# Substitutions in a minibinder against a muconolactone isomerase domain

A proline set within a helix marks the binding site on this target, a muconolactone isomerase domain-containing protein from Chloroflexota. Leucines, alanines, glutamines and a lysine share its helical surface, and a neighbouring strand and loop extend the site.

Target sequence: MEFMINAKFRLQDQAEILARLPQEQARLKELRAQGIEKALYISADLSQVWIVMQADSRDHVQKSLESLPLYLYMEIEITPLSIM

Starting minibinder, 93 residues: NNKYSKYSQEEKTDAFEKLLEVAALVALEKDAKKDLKKVRKDLLEMFQKDPDRDLMLMVIALLEFMINVSKDKEIIKEMKKFKKEVEEIVKEN

Predicted structure:
């Protein structure tokens, strides 16, 4: 089952976000290697991201997101996807 | 490396990750001067040989983010110059 995650970042957190980008990239690579992270898109102003995740449940998606170093700075929406 | 070689996706990712490490140093108010100079040289050399538009636009956006966060005037000046250099390559390609 695939899910679309939209994560929005706040301007006030820019320094905290920037400081953690190397660790965020490293964790996303791990999730990709596990087949969980399938695609990532970033808005041109870097203020938000869209992630496609493959998981068995929304709970599995939630736990994967909680493992990201930037999780605490994200305003998250999770939408289940259907292939028509 | 020969003048017609393209960089692999792994090489491009590794180069971008070095810029992420510089970004973290800037955000933590640590000395980033030497590391920024090396990353700038390496990325400009790469982009002159393989002008990957998507990667160059990402580097421009990241440099803007780093400029907005930095409190070091010398580092800001170098990041702005680096950003302009990448923008010029984008215009030419």
């Amino acid at each position: 089952m695939e899910f679309m995650i939209n994560a929005k970042f706040r301007l006030q957190d820019q320094a905290e976000i920037l400081a953690r980008l190397p660790q965020e990239q490293a964790r996303l690579k791990e999730l990709r290697a596990q087949g969980i992270e399938k695609a990532l898109y970033i808005s041109a102003d870097l203020s938000q991201v869209w992630i496609v995740m493959q998981a068995d449940s929304r709970d599995h998606v939630q736990k994967s997101l909680e493992s990201l170093p930037l999780y605490l700075y994200m305003e998250i929406e999770i939408t289940p996807l259907s292939i028509m | 490396n020969n003048k017609y070689s393209k960089y692999s996706q792994e090489e491009k990712t590794d180069a971008f990750e070095k810029l992420l490490e510089v970004a973290a140093l800037v955000a933590l108010e640590k000395d980033a001067k030497k590391d920024l100079k090396k990353v700038r040289k390496d990325l400009l050399e790469m982009f002159q040989k393989d002008p990957d538009r998507d990667l160059m636009l990402m580097v421009i956006a990241l440099l803007e983010f780093m400029i907005n966060v930095s409190k070091d005037k010398e580092i800001i000046k170098e990041m702005k110059k680096f950003k302009k250099e990448v923008e010029e390559i984008v215009k030419e390609n």

All structures here are predicted, and every outcome is computed from them rather than measured. The binder meets the target through its first and third helices. Each round is compared with the parent sequence, the best design up to that point.

## Round 1: Ala24 to Ser

Binder Ala24, in the first helix, rests against target Ala19 and Pro22. With serine the design is predicted to bind better, and it becomes the parent sequence. Ser24 keeps both contacts and adds a hydrogen bond to the Ala19 backbone, the likely source of the gain.

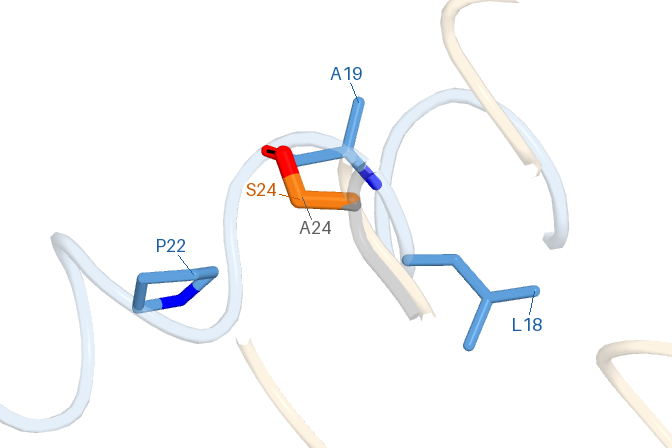
Ala24 to Ser beside target Leu18, Ala19 and Pro22, with the old side chain gray, the new one orange and target residues blue. Dashes in these pictures mark polar contacts in a single prediction; only those that persist from model to model count as bonds in the text.

## Round 2: Ala27 to Val

One turn along, binder Ala27 touches target Leu18 and Ala19. Predicted affinity decreases sharply with valine, so alanine stays. The variant has no reliable placement, perhaps because a branched side chain cannot fit between closely spaced helices.

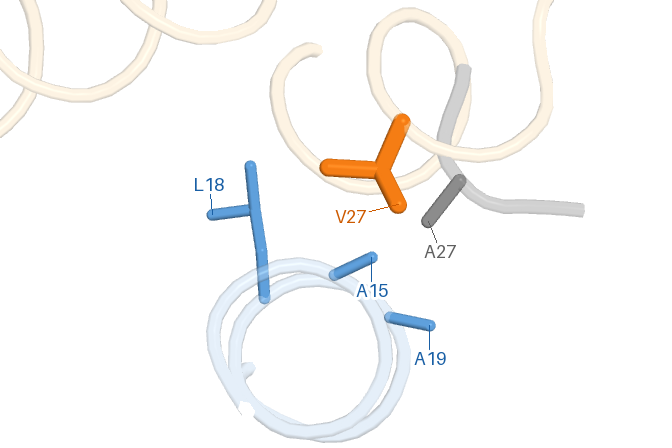
Ala27 to Val near target Ala15, Leu18 and Ala19.

## Round 3: Ala61 to Arg

In the binder's third helix, Ala61 contacts target Leu46. The arginine variant comes out behind in the prediction and is set aside. Arg61 keeps that contact and hydrogen-bonds to the target's Ala44 backbone, while binder Asn68 gains a bond to target Gln14. These added contacts do not explain the loss.

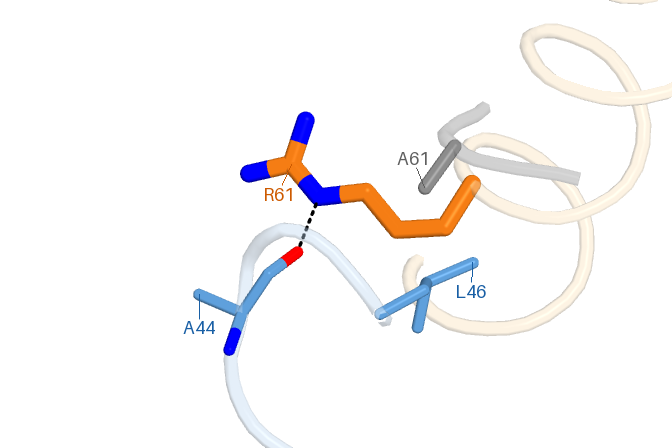
Ala61 to Arg with target Ala44 and Leu46.

## Round 4: Ser24 to Ala, Phe65 to Tyr, Met66 to Leu, Asn68 to Asp

Binder Ser24 bonds to target Ala19, and binder Phe65 lies against target Gln14, Leu18 and Leu46. Nearby, the binder's Met66 touches Leu18 and its Asn68 grazes Gln14. The combination is predicted to bind far worse and is dropped. No dependable complex emerges; added polarity beside the leucines may contribute, but no substitution can be singled out.

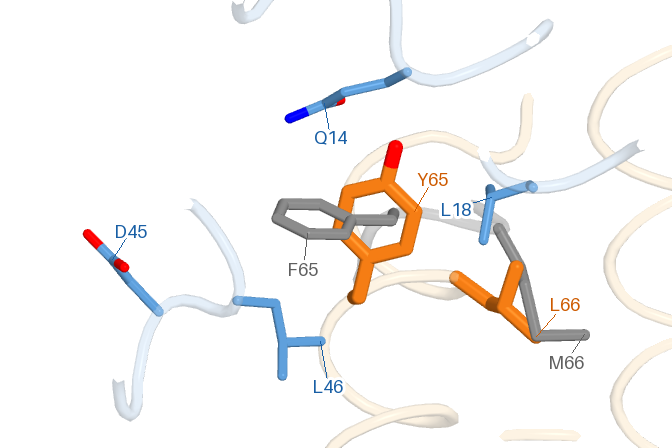
Phe65 to Tyr and Met66 to Leu near target Gln14, Leu18, Asp45 and Leu46.

## Round 5: Glu21 to His

Binder Glu21 leans on target Pro22. With histidine, predicted affinity decreases, and glutamate remains. His21 only brushes the proline, and binder Ser24 loses its hydrogen bond, suggesting that the helix sits less snugly.

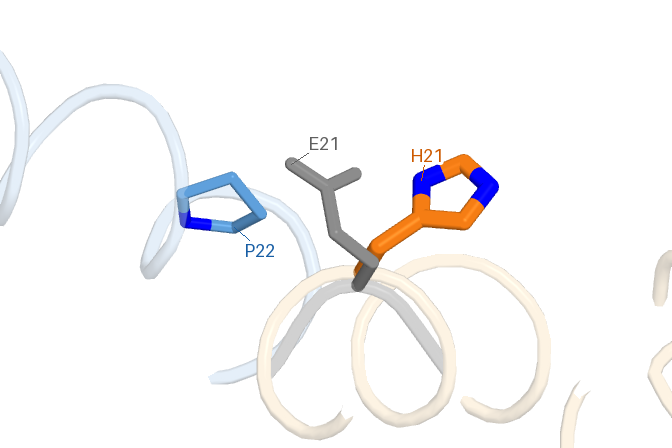
Glu21 to His beside target Pro22.

## Round 6: Glu17 to Leu, Leu20 to Phe, Phe65 to His, Val69 to Ile

Binder Glu17 forms a salt bridge with target Lys29, and binder Leu20 meets target Leu21 and Gln25. The binder's Phe65 and Val69 both cover target Gln14 and Leu18. This variant comes out far behind in the prediction and is discarded. Its position on the target is uncertain, and either lost charge pairing or altered packing could be responsible.

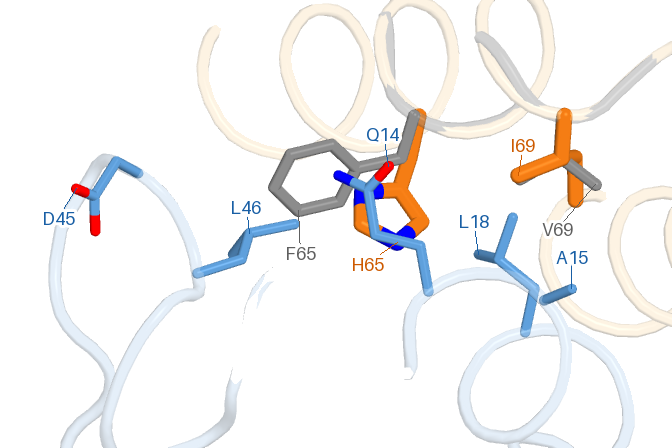
Phe65 to His and Val69 to Ile, laid onto the earlier pose, near target Gln14, Ala15, Leu18 and Leu46.

## Round 7: Leu28 to Pro

Binder Leu28 touches target Ala19. The proline variant is predicted to bind much worse, so leucine is kept. The complex cannot be modelled with confidence. Proline lacks a backbone amide hydrogen and probably disturbs this end of the first helix.

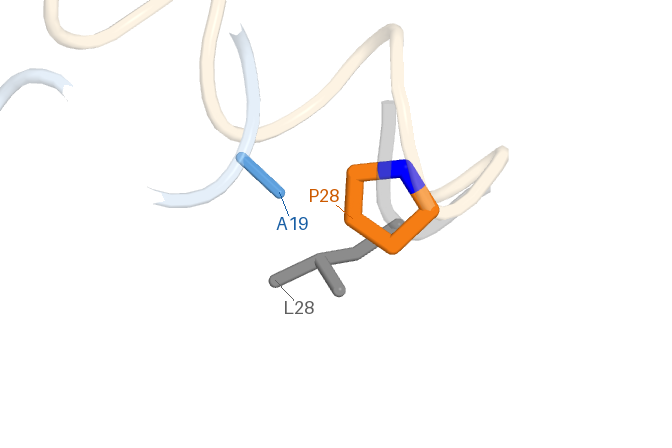
Leu28 to Pro beside target Ala19.

## Round 8: Leu20 to Tyr

Binder Leu20 sits against target Leu21 and Gln25. Tyrosine brings a large decrease in predicted affinity and is rejected. It touches the same residues, so the contacts leave the result unexplained, although a rigid ring may fit poorly here.

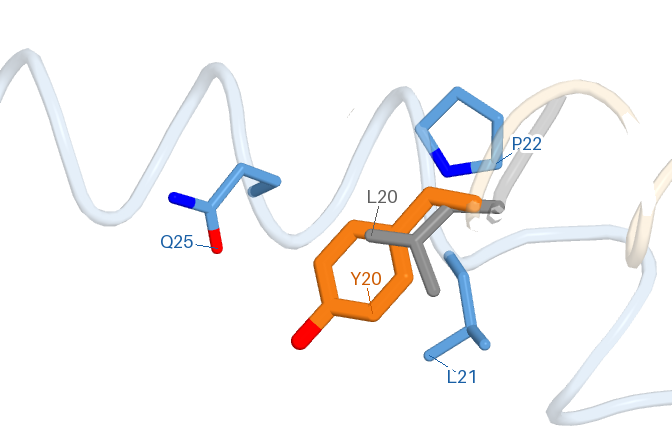
Leu20 to Tyr with target Leu21, Pro22 and Gln25.

## Round 9: Glu17 to Gln

Binder Glu17 lies along target Gln25 and pairs with target Lys29. Glutamine comes out far behind in the prediction, leaving the parent sequence unchanged. Gln17 loses the salt bridge and merely skims target Pro22 and Gln25. Because the two side chains are similar in size, the missing charge is the likely cause.

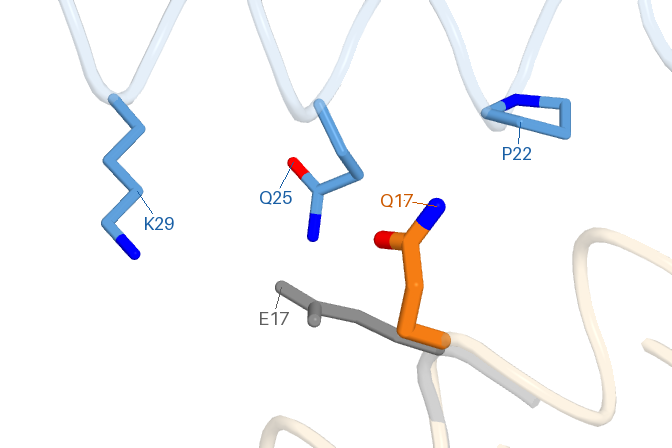
Glu17 to Gln near target Pro22, Gln25 and Lys29.

## Round 10: Ala23 to Tyr

Binder Ala23 faces target Leu18. With tyrosine the design is predicted to bind far worse, and alanine is retained. No convincing bound arrangement results, plausibly because the ring needs more room than the interface allows.

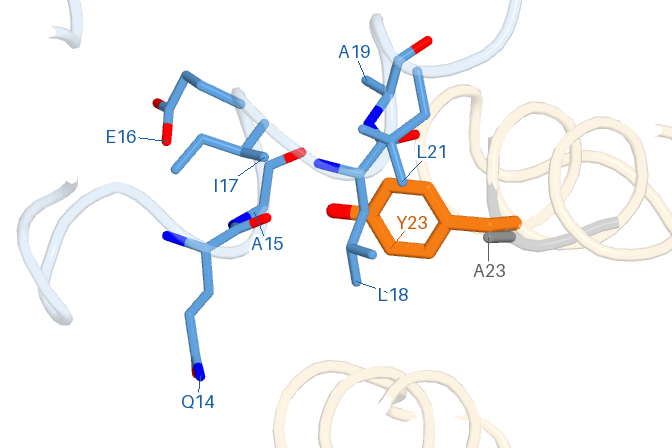
Ala23 to Tyr, laid onto the earlier pose, among target residues including Ala15, Leu18, Ala19 and Leu21.

## Round 11: Phe65 to Ile

Binder Phe65 spans target Gln14, Leu18 and Leu46. Predicted affinity increases with isoleucine, which joins Ser24 in the parent sequence. Ile65 has the same partners, so the gain may reflect how a smaller aliphatic side chain fits between the leucines.

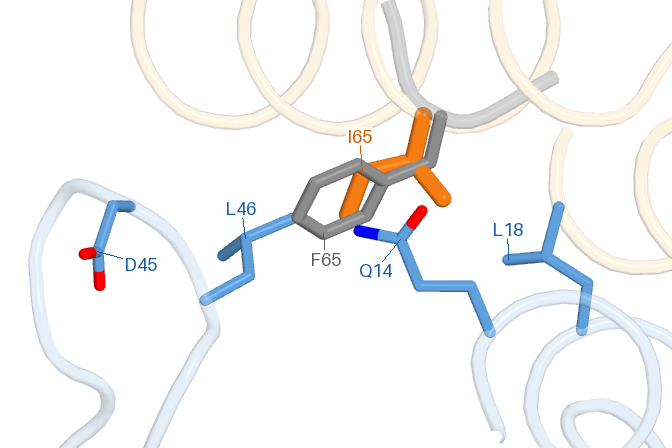
Phe65 to Ile with target Gln14, Leu18, Asp45 and Leu46.

## Round 12: Glu17 to Gln

In the new parent sequence, Glu17 still contacts target Gln25 and Lys29. Glutamine again decreases predicted affinity greatly and is not adopted. The salt bridge disappears and Gln25 is scarcely reached, while binder Glu21 and Met66 lose target Pro22 and Leu18, respectively. The charge pair may help seat the whole binder.

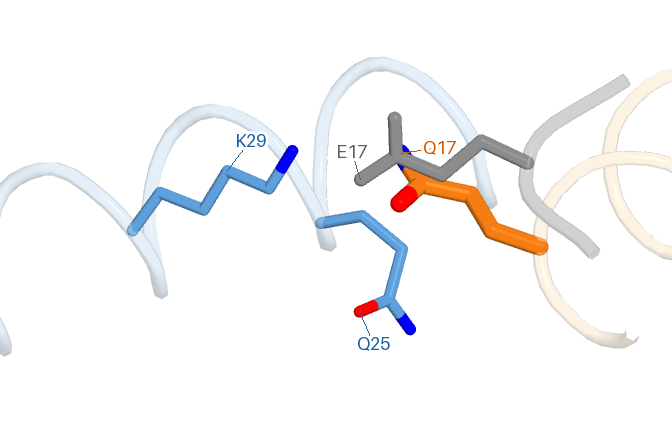
Glu17 to Gln beside target Gln25 and Lys29.

## Round 13: Ala23 to Met

The methyl group of binder Ala23 meets target Leu18. Methionine comes out far behind in the prediction and is dropped. Met23 still touches Leu18, but binder Met66 loses that leucine and binder Leu62 gains target Leu46. As with tyrosine, bulk probably displaces the binder.

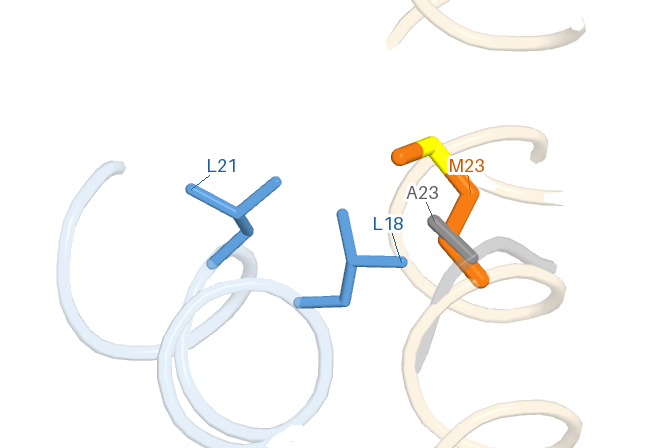
Ala23 to Met near target Leu18 and Leu21.

## Round 14: Asp35 to Leu

Asp35, in the binder's second helix, makes no consistent contact with the target. Predicted affinity is essentially unchanged, and the parent sequence stands. Leu35 also lies away from the interface, which probably accounts for the result, although binder Glu21 loses touch with target Pro22.

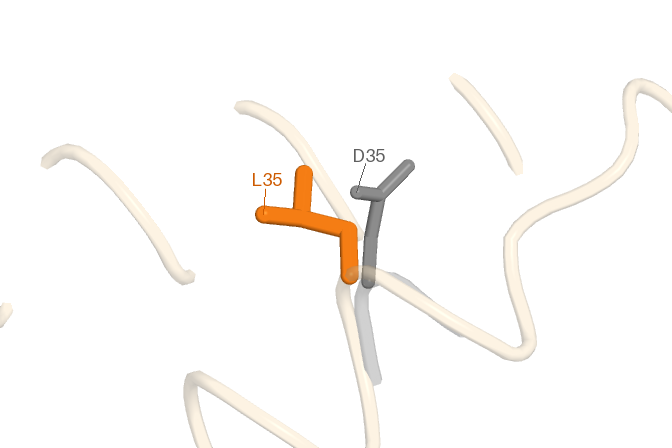
Asp35 to Leu, with no target residue close enough to draw.

## Round 15: Glu21 to Ser, Ser24 to Val, Asn68 to Pro, Val69 to Phe

Binder Glu21 touches target Pro22, while binder Ser24 and Asn68 hydrogen-bond to target Ala19 and Gln14, respectively. Binder Val69 covers target Gln14, Ala15 and Leu18. The variant is predicted to bind much worse and is discarded. Its placement is unreliable; a helical proline and larger side chains are plausible causes that cannot be separated here.

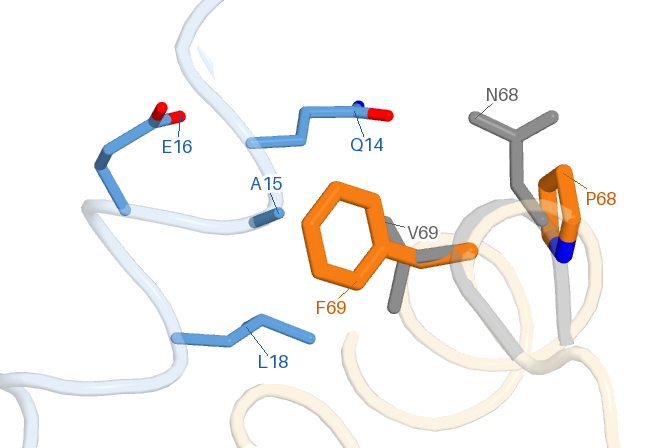
Val69 to Phe and Asn68 to Pro, laid onto the earlier pose, near target Gln14, Ala15, Glu16 and Leu18.

## Round 16: Ile65 to Val

Binder Ile65 contacts target Gln14, Leu18 and Leu46. Valine comes out about level in the prediction, so isoleucine stays. Val65 keeps Gln14 and Leu18 but no longer reaches Leu46, suggesting that this particular contact is dispensable.

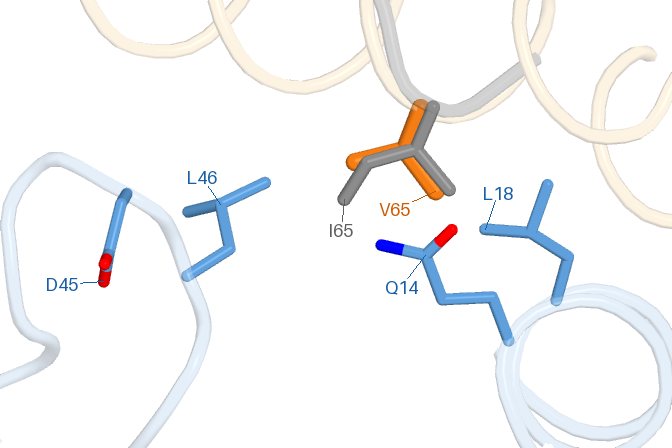
Ile65 to Val with target Gln14, Leu18, Asp45 and Leu46.

## Round 17: Leu20 to Gln, Glu21 to Asn, Ser24 to Ala, Ala61 to Arg

Binder Leu20 meets target Leu21 and Gln25. The binder's Glu21 and Ser24 flank target Pro22, with the serine bonded to target Ala19, and its Ala61 touches target Leu46. The combination comes out ahead in the prediction and becomes the parent sequence.

Gln20 keeps Leu21 and hydrogen-bonds to Gln25, as does the backbone of binder Glu17. Asn21 makes only glancing contact, and Ala24 retains the serine's packing without its bond. Arg61 bonds to the backbone of target Asp45, and binder Met58 and Leu62 join it against Leu46, while binder Met66 leaves target Leu18. The new interactions may outweigh the losses, but no single substitution earns the credit. Since Arg61 alone is unfavourable in round 3, its effect may depend on context.

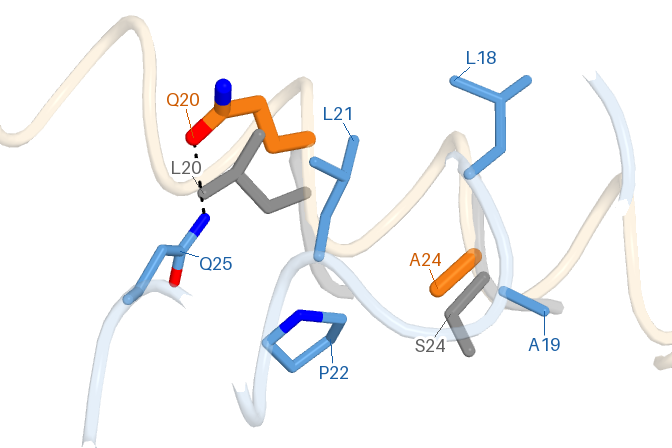
Ser24 to Ala and Leu20 to Gln near target Leu18, Ala19, Leu21, Pro22 and Gln25.

## Round 18: Ala27 to Leu

Binder Ala27 sits among target Ala15, Leu18 and Ala19. Predicted affinity decreases steeply with leucine, and alanine remains. As with valine, no trustworthy complex is obtained, which suggests there is little room beyond a methyl group.

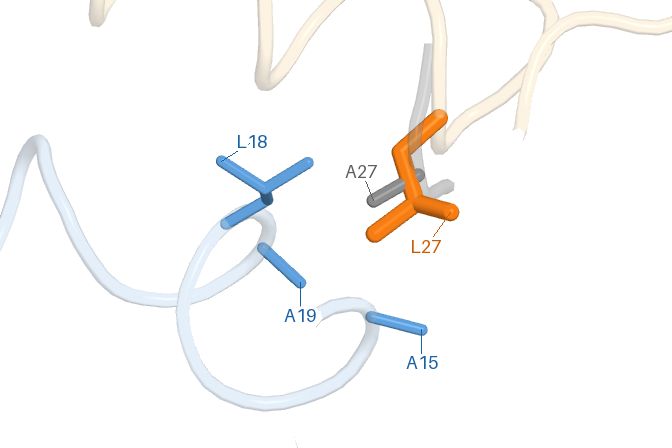
Ala27 to Leu beside target Ala15, Leu18 and Ala19.

## Round 19: Asn21 to Met

Binder Asn21 lightly touches target Pro22 and Gln25. The methionine variant is predicted to bind worse and is not kept. Met21 rests on Pro22, but the bond from the binder's Glu17 backbone to Gln25 is lost, possibly costing more than the packing returns.

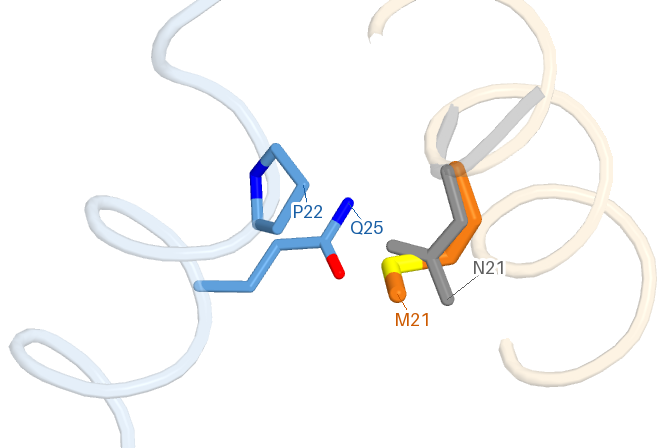
Asn21 to Met with target Pro22 and Gln25.

## The resulting design

The best design is that of round 17. It differs from the start by Leu20 to Gln, Glu21 to Asn, Ala61 to Arg and Phe65 to Ile. It is predicted to bind far better than the start, with a confidently modelled interface.

Final sequence: NNKYSKYSQEEKTDAFEKLQNVAALVALEKDAKKDLKKVRKDLLEMFQKDPDRDLMLMVIRLLEIMINVSKDKEIIKEMKKFKKEVEEIVKEN

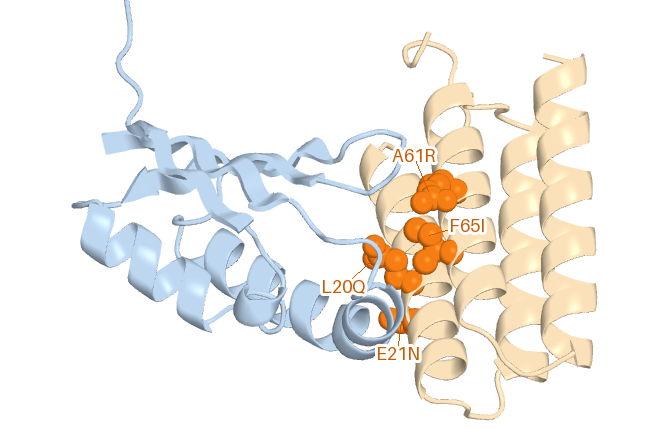
The final complex, with the target pale blue, the binder pale orange and side chains that differ from the start as orange spheres.

## What this target wants from a binder

On the binder's first helix, the predictions favor a negative charge at position 17, opposite target Lys29, and alanines at 23 and 27, against target Leu18. Position 24 accepts serine or alanine, and Leu28 covers target Ala19. Position 20 suits leucine or, in the final combination, a glutamine that bonds to target Gln25. At 21, glutamate fares better than histidine, and asparagine better than methionine.

On the third helix, they favor a compact, branched hydrophobic residue at 65, either isoleucine or valine. In the best model, binder Met58, Arg61 and Leu62 gather around target Leu46, while binder Asn68 and Val69 engage target Gln14, although the arginine is supported only in combination.

The predictions argue against neutralizing position 17, enlarging 23 or 27, placing tyrosine at 20, or putting proline into a contacting helix. Added hydrogen bonds do not by themselves ensure higher predicted affinity; the favored designs preserve the salt bridge and the close fit between helices.